# Reading a helical binder against a glutaredoxin domain

## The starting design and how it sits

The target is a glutaredoxin domain-containing protein from Blepharisma stoltei, possibly one domain of it. Glutaredoxins are small proteins that carry out thiol-disulfide chemistry. The binder is a 63-residue minibinder.

Target sequence: MIKLFLRNFTHSFEQKQMALSLIESNPVIMFSRTTCPYCMQTKSVFKKMEIQPKIIEVDTEKEGDSIKSALKEITNQPTVPNIFIGGIHVGGYDELSEGLTSGSIQKKLKESKVPFKDIQR

Starting binder sequence: MFSRVERRLIRLYYQLVRAVADGDRRRVRRIARRIRRTLRRHPVGPAFARTMYEAVEVLEAAQ

The predicted pose of the binder on its target:
């Protein structure tokens, strides 16, 4: 009863910590699927910006389902692409695109000391 | 990688789990207070902090 609750709760906590460790260790990280068109578009944007993000392909990752579950809990976003810059949740492709127009993405990249080519010129 | 403060918070989390498992209500209160104080004094990633605050609340309620 209490032991089973604690075991399940700690397992869920550990899944979140795994995802958070990836997020905090990588200034730019995207969670992706290998066949997702918006993920491909996001990768293209980062390539044009001369950014090399950490990419976690949740469809091929051993712990992919655990990572997806943890991301849903952490961000309330169950979908890919799922993008973080400087440990801050950006969202998916639409949010990246909007943030490039507004300048908020460039600000996050600067604050995280990530070199980039600004493609909104 | 987690920072020194974040690693300390994770260690305190496991101590809190052990205190709950032991039914030690005084120790649960003491550790929960320590975690909350540490979070207030040392800014950590906002998602990490939220996860930790939520875990402490749930574990305290389990007593």
């Amino acid at each position: 009863m209490i032991k089973l609750f604690l075991r399940n709760f700690t397992h869920s906590f550990e899944q979140k910590q795994m995802a958070l460790s990836l997020i905090e260790s990588n200034p730019v990280i995207m969670f992706s699927r290998t066949t997702c068109p918006y993920c491909m578009q996001t990768k293209s944007v980062f390539k044009k910006m001369e950014i090399q993000p950490k990419i976690i392909e949740v469809d091929t990752e051993k712990e992919g389902d655990s990572i997806k579950s943890a991301l849903k809990e952490i961000t309330n976003q169950p979908t890919v692409p799922n993008i973080f810059i400087g440990g801050i949740h950006v969202g998916g492709y639409d949010e990246l695109s909007e943030g490039l127009t507004s300048g908020s993405i460039q600000k996050k990249l600067k604050e995280s000391k990530v070199p980039f080519k600004d493609i909104q010129r | 990688m987690f920072s020194r403060v974040e690693r300390r918070l994770i260690r305190l989390y496991y101590q809190l789990v052990r205190a709950v498992a032991d039914g030690d209500r005084r120790r649960v209160r003491r550790i929960a207070r320590r975690i909350r104080r540490t979070l207030r004094r040392h800014p950590v990633g906002p998602a990490f902090a939220r996860t930790m605050y939520e875990a402490v609340e749930v574990l305290e309620a389990a007593q």

Every structure and outcome below comes from a structure prediction model and has not been tested in the laboratory, so whether any of these designs really binds is unknown.

In the starting model, helices 1 and 3 of the binder lie against a largely helical surface of the target. Much of that surface is greasy: Phe5, Leu6, Phe9, Phe13 and Leu20. Polar and charged residues, including Glu14, Gln17 and Glu24, sit among them. The binder's Val58 and Leu59 cover Phe9, its Tyr14 hydrogen-bonds to Glu14, and its Phe2, in the loop before helix 1, rests on Gln17, Leu20, Ser21 and Glu24. The side chain of Arg50 hydrogen-bonds to the backbone of the target's Ile74.

Each step starts from the current lead, the best design so far. A substitution is carried forward only if it improves on that lead.

## Helix 3 across the target's helices

What does a hydroxyl group contribute in the middle of helix 3? The binder's Thr51 lies against the target's Phe13, Lys16 and Leu20. The substitution is threonine 51 to valine, which keeps the size similar but removes the hydroxyl.

Result: this is a better predicted binder, and it becomes the current lead. Val51 keeps all three contacts and adds the target's Ile74. A likely reason is that a greasy side chain suits these mostly greasy neighbors better than a polar one.

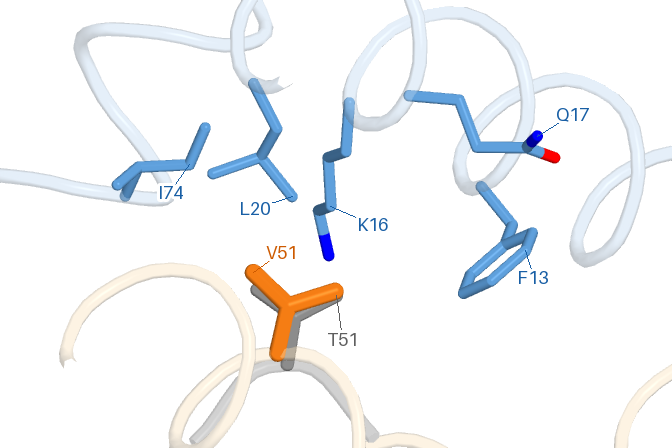
Close-up of threonine 51 to valine with the target's Phe13, Lys16, Gln17, Leu20 and Ile74; the old side chain is gray, the new one orange and the target's residues blue. Here and below, any dashes link polar atoms that lie close in one sampled model; the discussion ignores those that don't recur across predictions.

What if the same exchange is run in reverse, further along the helix? The binder's Val58 rests on the target's Phe5 and Phe9. The substitution is valine 58 to threonine.

Result: computed binding stays about level, so the current lead is unchanged. Thr58 touches the same two phenylalanines. The similar size of the two side chains may be why this position accepts either.

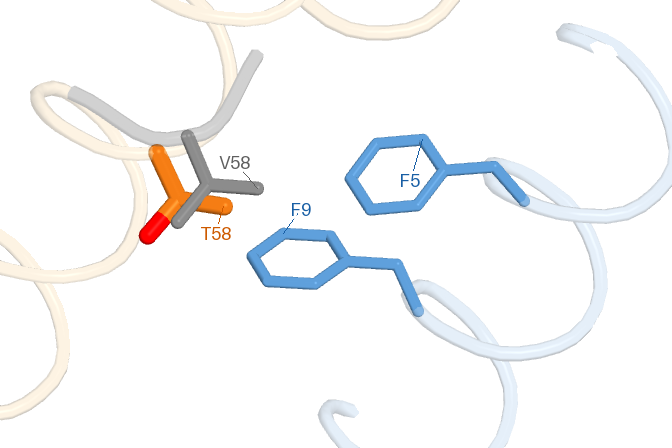
Close-up of valine 58 to threonine with the target's Phe5 and Phe9.

How much does a large side chain matter near the start of helix 3? In the current lead, the binder's Phe48 only grazes the target's Leu20 and Glu24. The substitution is phenylalanine 48 to glycine, which removes the side chain altogether.

Result: the predicted effect is negative, and the current lead stays. Gly48 still skims the same two residues, and Ala55 gains Phe13. Elsewhere, Phe2 leaves Leu20, Tyr14 loses its hydrogen bond to Gln17, and Ala62 leaves Phe5. The loss of bulk probably contributes.

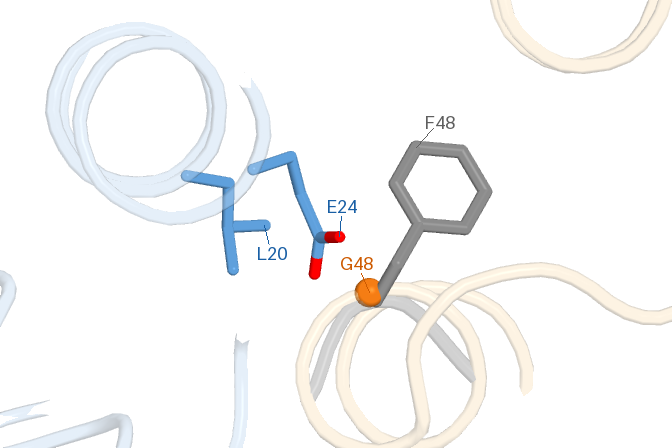
Close-up of phenylalanine 48 to glycine with the target's Leu20 and Glu24.

## Helix 1, from Glu6 to Ala21

Should a negative charge sit beside another one? The binder's Glu6, early in helix 1, is close to the target's Glu24, and like charges repel. The substitution is glutamate 6 to isoleucine, which is uncharged and greasy.

Result: the change is predicted to bind far more weakly, and the current lead stays. Ile6 does rest against Glu24, and the repulsion is gone. The contacts do not explain so large a drop, though a greasy side chain beside a charged one is a poor chemical match.

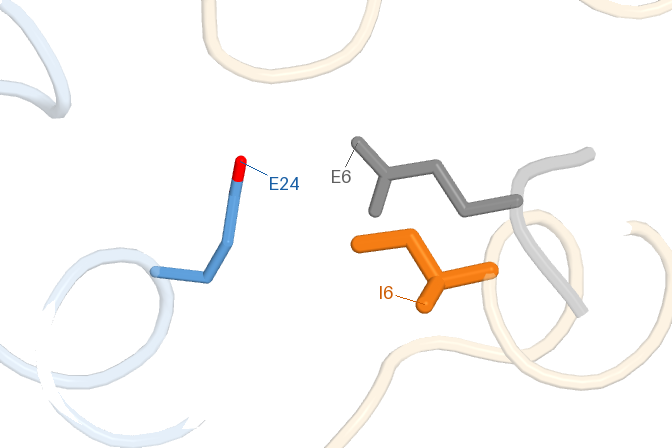
Close-up of glutamate 6 to isoleucine with the target's Glu24.

Is there room to grow at the far end of helix 1? The binder's Ala21 just brushes the target's Leu6. The substitution is alanine 21 to valine, a modest increase in greasy bulk.

Result: computed binding goes down, and the current lead is kept. Val21 has no firmer hold on Leu6 than alanine had, while Ala62 loses its contact with the target's Phe5. The contacts give no clear cause.

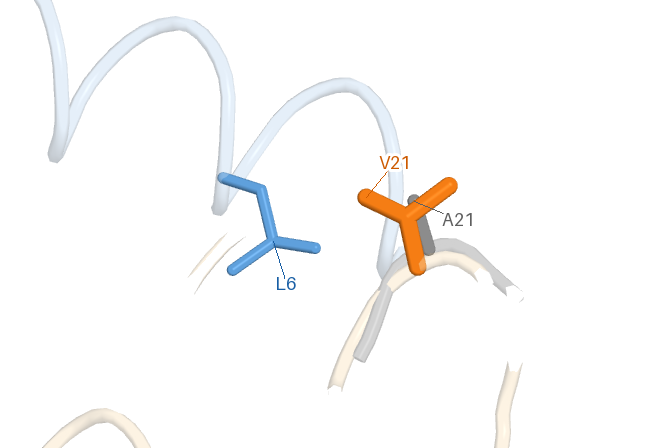
Close-up of alanine 21 to valine with the target's Leu6.

What if Glu6 gives way to something much larger? In the current lead it still faces the target's Glu24 with a matching charge. The substitution is glutamate 6 to tryptophan, which is broad and aromatic.

Result: the swap is predicted to be tolerated, with no real change, so the current lead stands. Trp6 lies across Gln17, Leu20, Ser21 and Glu24, and Tyr13 gains Thr10. In exchange, Phe2 leaves Gln17 and Leu20, and Met1 loses its backbone hydrogen bond to Ser25. These gains and losses may roughly cancel.

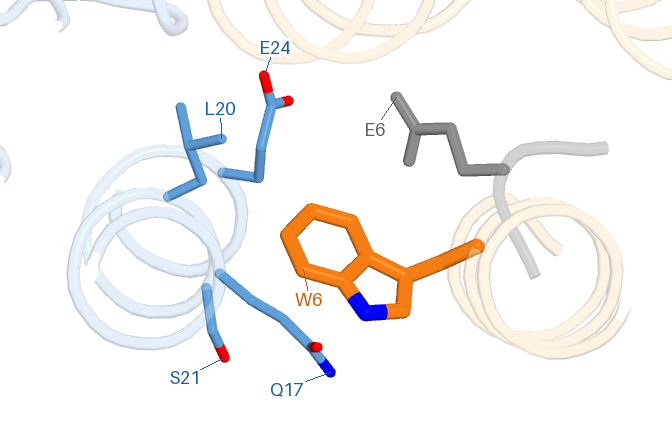
Close-up of glutamate 6 to tryptophan with the target's Gln17, Leu20, Ser21 and Glu24.

## Phe48, Leu59 and Val17

Could a positive charge make use of the target's Glu24? The binder's Phe48 lightly touches that residue and Leu20. The substitution is phenylalanine 48 to lysine.

Result: the computed outcome is about even, and the current lead remains. Lys48 forms a salt bridge with Glu24, hydrogen-bonds to Ser21 and lies against Leu20. Tyr13, Ala47 and Ala55 each gain a contact too. Against that, Met1 loses its backbone hydrogen bond to Ser25, and Phe2 loses Leu20 and Ser21. The new charge pairing may be offset by what the loop gives up.

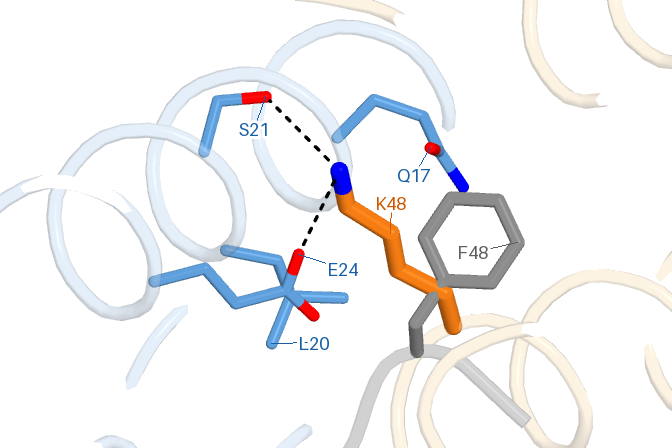
Close-up of phenylalanine 48 to lysine with the target's Gln17, Leu20, Ser21 and Glu24.

Would an aromatic ring suit the target's Phe9? The binder's Leu59, late in helix 3, rests on that residue. The substitution is leucine 59 to tyrosine, which is larger and carries a hydroxyl.

Result: the predicted effect is strongly negative, and the current lead stays. The model no longer places the binder reliably, so there are no new contacts to interpret. Tyrosine's extra size, its polar group or both may be at fault.

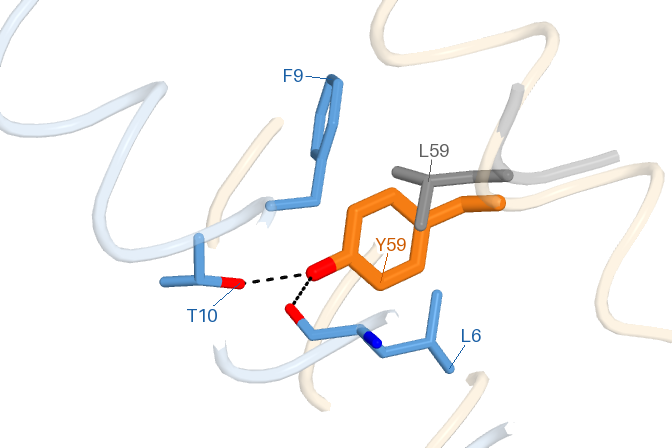
Close-up of leucine 59 to tyrosine with the target's Leu6, Phe9 and Thr10.

Does slightly more greasy bulk help in the middle of helix 1? The binder's Val17 makes only light contact with the target's Leu6 and Thr10. The substitution is valine 17 to isoleucine.

Result: this is a poorer predicted binder, and the current lead holds. Ile17 adds a light touch on Phe9 and keeps the other two. Nothing in the contacts accounts for the decline.

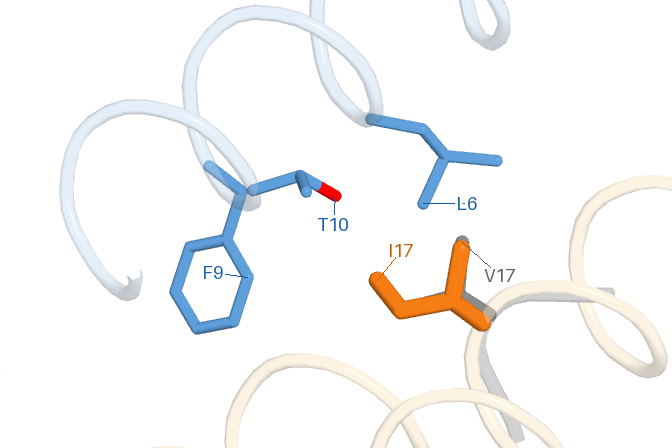
Close-up of valine 17 to isoleucine with the target's Leu6, Phe9 and Thr10.

## Around the target's Phe9 and Phe13

Can position 58 take a longer greasy side chain? The binder's Val58 touches the target's Phe5 and Phe9. The substitution is valine 58 to leucine.

Result: there is no meaningful change in computed binding, and the current lead is kept. Leu58 holds Phe9 but lets go of Phe5, while Tyr13 and Val17 both gain Thr10. Leucine is as greasy as valine, which may be why the position accepts it.

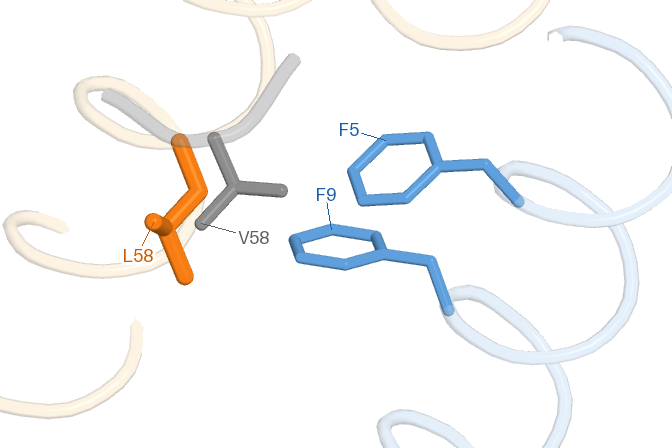
Close-up of valine 58 to leucine with the target's Phe5 and Phe9.

What about a larger side chain one turn earlier? The binder's Ala55 is small and lies against the target's Phe9. The substitution is alanine 55 to leucine.

Result: the change is predicted to be highly damaging, and the current lead stays. The binder's placement becomes unreliable, which leaves no contacts to read. The likely reason is size, since leucine needs much more room than alanine.

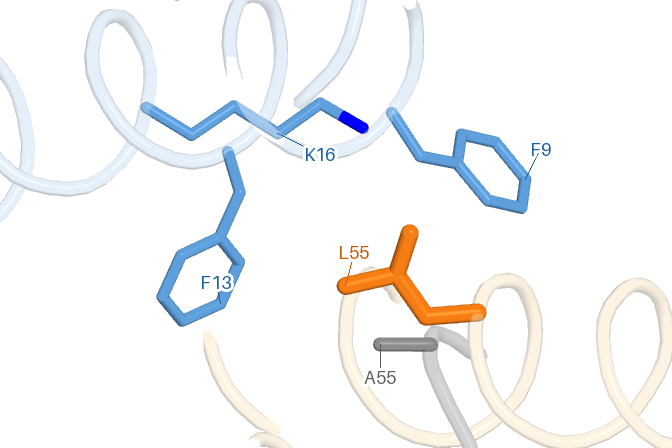
Close-up of alanine 55 to leucine with the target's Phe9, Phe13 and Lys16.

Does position 58 accept an aromatic ring? Val58 still rests on the target's Phe5 and Phe9. The substitution is valine 58 to tyrosine.

Result: computed binding goes down sharply, so the current lead is retained. Tyr58 keeps Phe9 and loses Phe5. Ile10 also leaves Gln17, and Tyr14 loses its hydrogen bond to Glu14. Leucine gave up Phe5 here at no cost, so that loss alone is an unlikely cause. Tyrosine's greater bulk is a more plausible one.

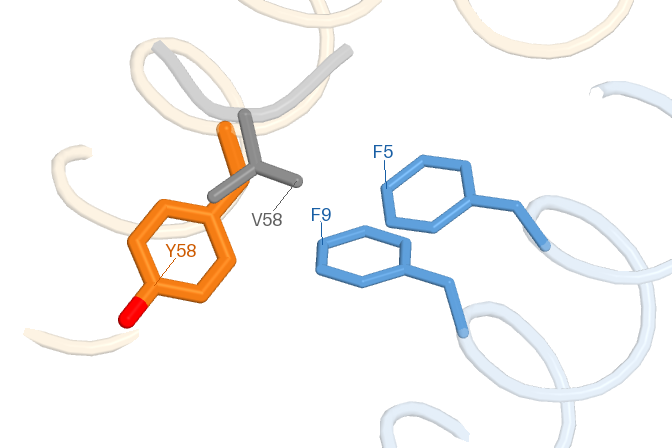
Close-up of valine 58 to tyrosine with the target's Phe5 and Phe9.

What is Tyr14 worth? This helix 1 residue of the binder lies against the target's Thr10 and hydrogen-bonds to Glu14 and Gln17. The substitution is tyrosine 14 to leucine.

Result: the variant is predicted to bind much more weakly, and the current lead stays. The model gives no dependable placement. Leucine's side chain cannot form hydrogen bonds, which probably matters beside these polar neighbors.

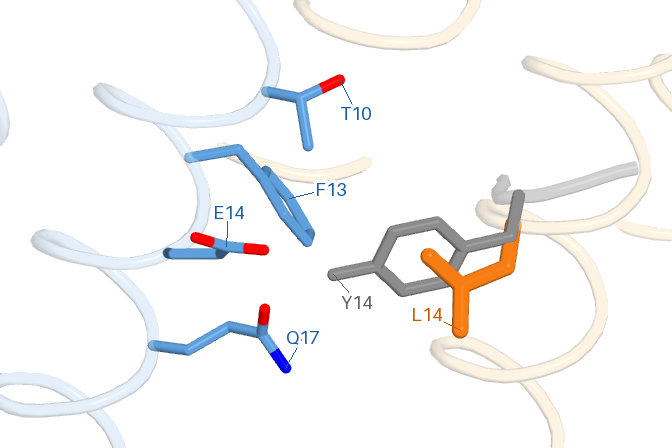
Close-up of tyrosine 14 to leucine with the target's Thr10, Phe13, Glu14 and Gln17.

## Ala55, Leu59 and Ala21

What if position 55 stays small but becomes polar? The binder's Ala55 touches the target's Phe9. The substitution is alanine 55 to serine.

Result: the predicted effect is positive, and this design becomes the current lead. Ser55 keeps Phe9, and Phe2 gains Glu24. Serine's small size fits a tight position, but the contacts do not show why it should surpass alanine.

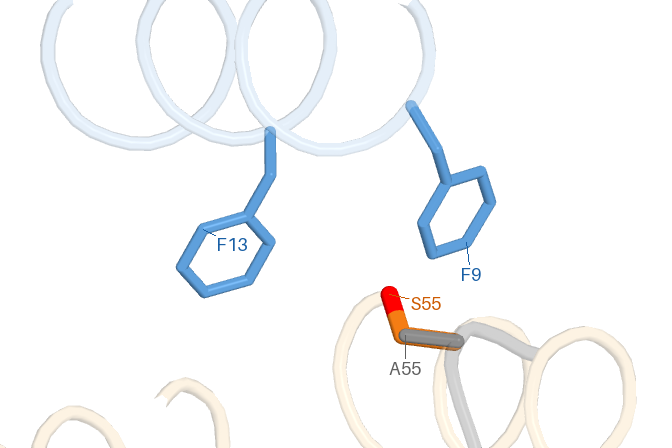
Close-up of alanine 55 to serine with the target's Phe9 and Phe13.

Does the new Ser55 change what position 59 accepts? The binder's Leu59 still rests on the target's Phe9. The substitution is again leucine 59 to tyrosine, now in the new lead.

Result: computed binding again falls steeply, and the current lead is kept. As before, the model finds no trustworthy placement. Serine at position 55 does not make room for tyrosine's added size and polarity.

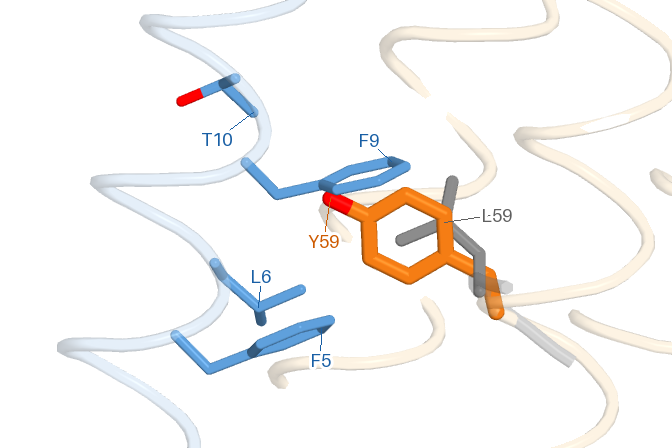
Close-up of leucine 59 to tyrosine, laid onto the earlier design's pose, with the target's Phe5, Leu6, Phe9 and Thr10.

Could a much larger greasy group reach further from position 21? The binder's Ala21 makes slight contact with the target's Leu6. The substitution is alanine 21 to phenylalanine.

Result: the prediction barely moves, so the current lead stands. Phe21 now lies against Lys3 and Leu6, yet this brings no computed benefit. Valine, intermediate in size, was poorer here, so bulk alone does not explain this position.

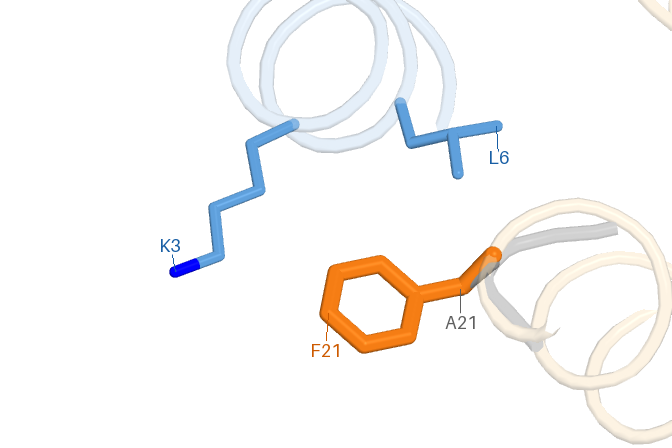
Close-up of alanine 21 to phenylalanine with the target's Lys3 and Leu6.

## From the loop to the end of helix 3

Is there unused greasy surface near the start of helix 3? The binder's Ala47 only skims the target's Leu20, Ile74 and Gly87. The substitution is alanine 47 to leucine.

Result: the change is predicted to be advantageous, and it sets the new current lead. Leu47 settles against Ile74 and Phe84. The longer greasy side chain probably covers greasy surface that alanine cannot reach.

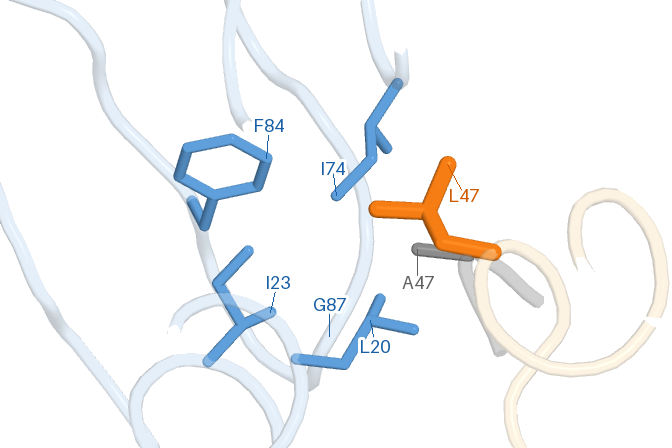
Close-up of alanine 47 to leucine with the target's Leu20, Ile23, Ile74, Phe84 and Gly87.

Would a hydroxyl on the loop's aromatic ring find partners? The binder's Phe2 rests on the target's Gln17, Leu20, Ser21 and Glu24. The substitution is phenylalanine 2 to tyrosine.

Result: this variant is predicted to bind more weakly, and the current lead remains. Tyr2 hydrogen-bonds to the side chain of Gln17 and to the backbone of Gln17 and Ser21, and it still lies against Leu20, Ser21 and Glu24. Ile10, however, leaves Phe13. The new hydrogen bonds evidently do not secure a gain, and the contacts do not fully say why.

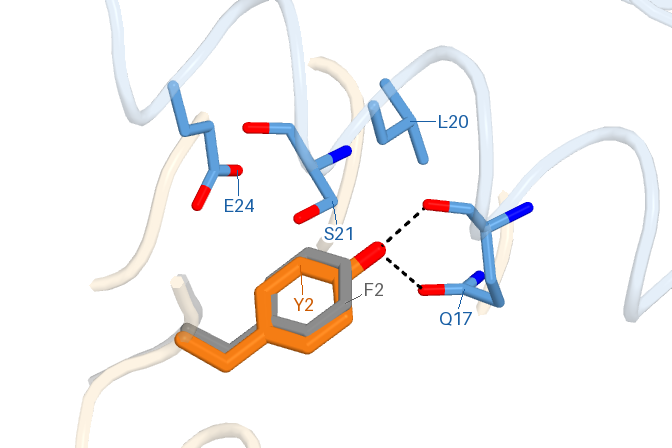
Close-up of phenylalanine 2 to tyrosine with the target's Gln17, Leu20, Ser21 and Glu24.

What if position 59 becomes small and polar? The binder's Leu59 lies on the target's Phe9. The substitution is leucine 59 to serine.

Result: the swap is predicted to be severely damaging, and the current lead stays. Ser59 scarcely reaches Phe9. Tyr13 leaves Phe9 as well, and Ser55 shifts from Phe9 to Phe13. Serine is probably too short and too polar to replace leucine against this ring.

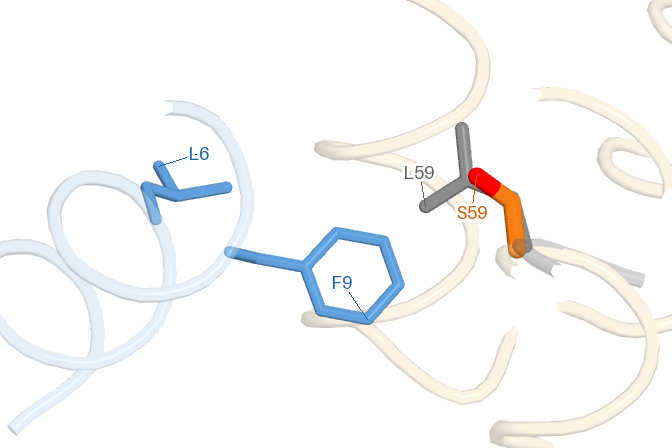
Close-up of leucine 59 to serine with the target's Leu6 and Phe9.

## What this target wants from a binder

The overall best design carries three substitutions: threonine 51 to valine, alanine 55 to serine and alanine 47 to leucine. Each improved the prediction when added alone to the lead of its time. Together they make a far better predicted binder than the starting design.

Final binder sequence: MFSRVERRLIRLYYQLVRAVADGDRRRVRRIARRIRRTLRRHPVGPLFARVMYESVEVLEAAQ

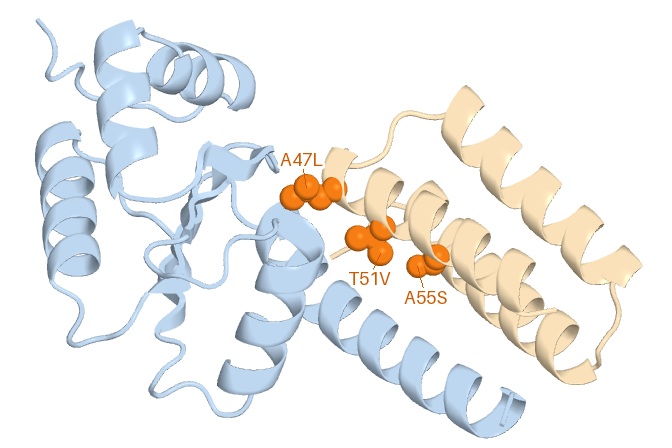
The whole final complex, with the target pale blue, the binder pale orange and the side chains that differ from the start shown as orange spheres.

The predictions favor a helix 3 that is greasy but carefully sized. Position 59 wants leucine against the target's Phe9, as both tyrosine and serine are very costly. Position 58 accepts valine, threonine or leucine, but not tyrosine. Position 55 needs a small side chain: serine is best, alanine works and leucine is heavily penalized. Nearer the target's Ile74, valine is favored at position 51 and leucine at position 47.

On helix 1, the predictions favor keeping Tyr14, which hydrogen-bonds to Glu14 in the final model, and Val17. Position 6 tolerates glutamate or tryptophan but not isoleucine, so removing the like charge near Glu24 is not enough by itself. Position 21 takes alanine or phenylalanine better than valine, for reasons that remain unclear.

In the loop, Phe2 is preferred to tyrosine. Position 48 accepts phenylalanine or lysine, while glycine is poorer. Other contacts, such as those of Tyr13, Arg50 and Met52, look useful in the model but were never tested by substitution.

Two habits are best avoided. One is adding bulk where helix 3 lies close to Phe9. The other is counting each new contact as a gain: tryptophan 6, lysine 48 and tyrosine 2 all make new contacts, yet none improves the prediction.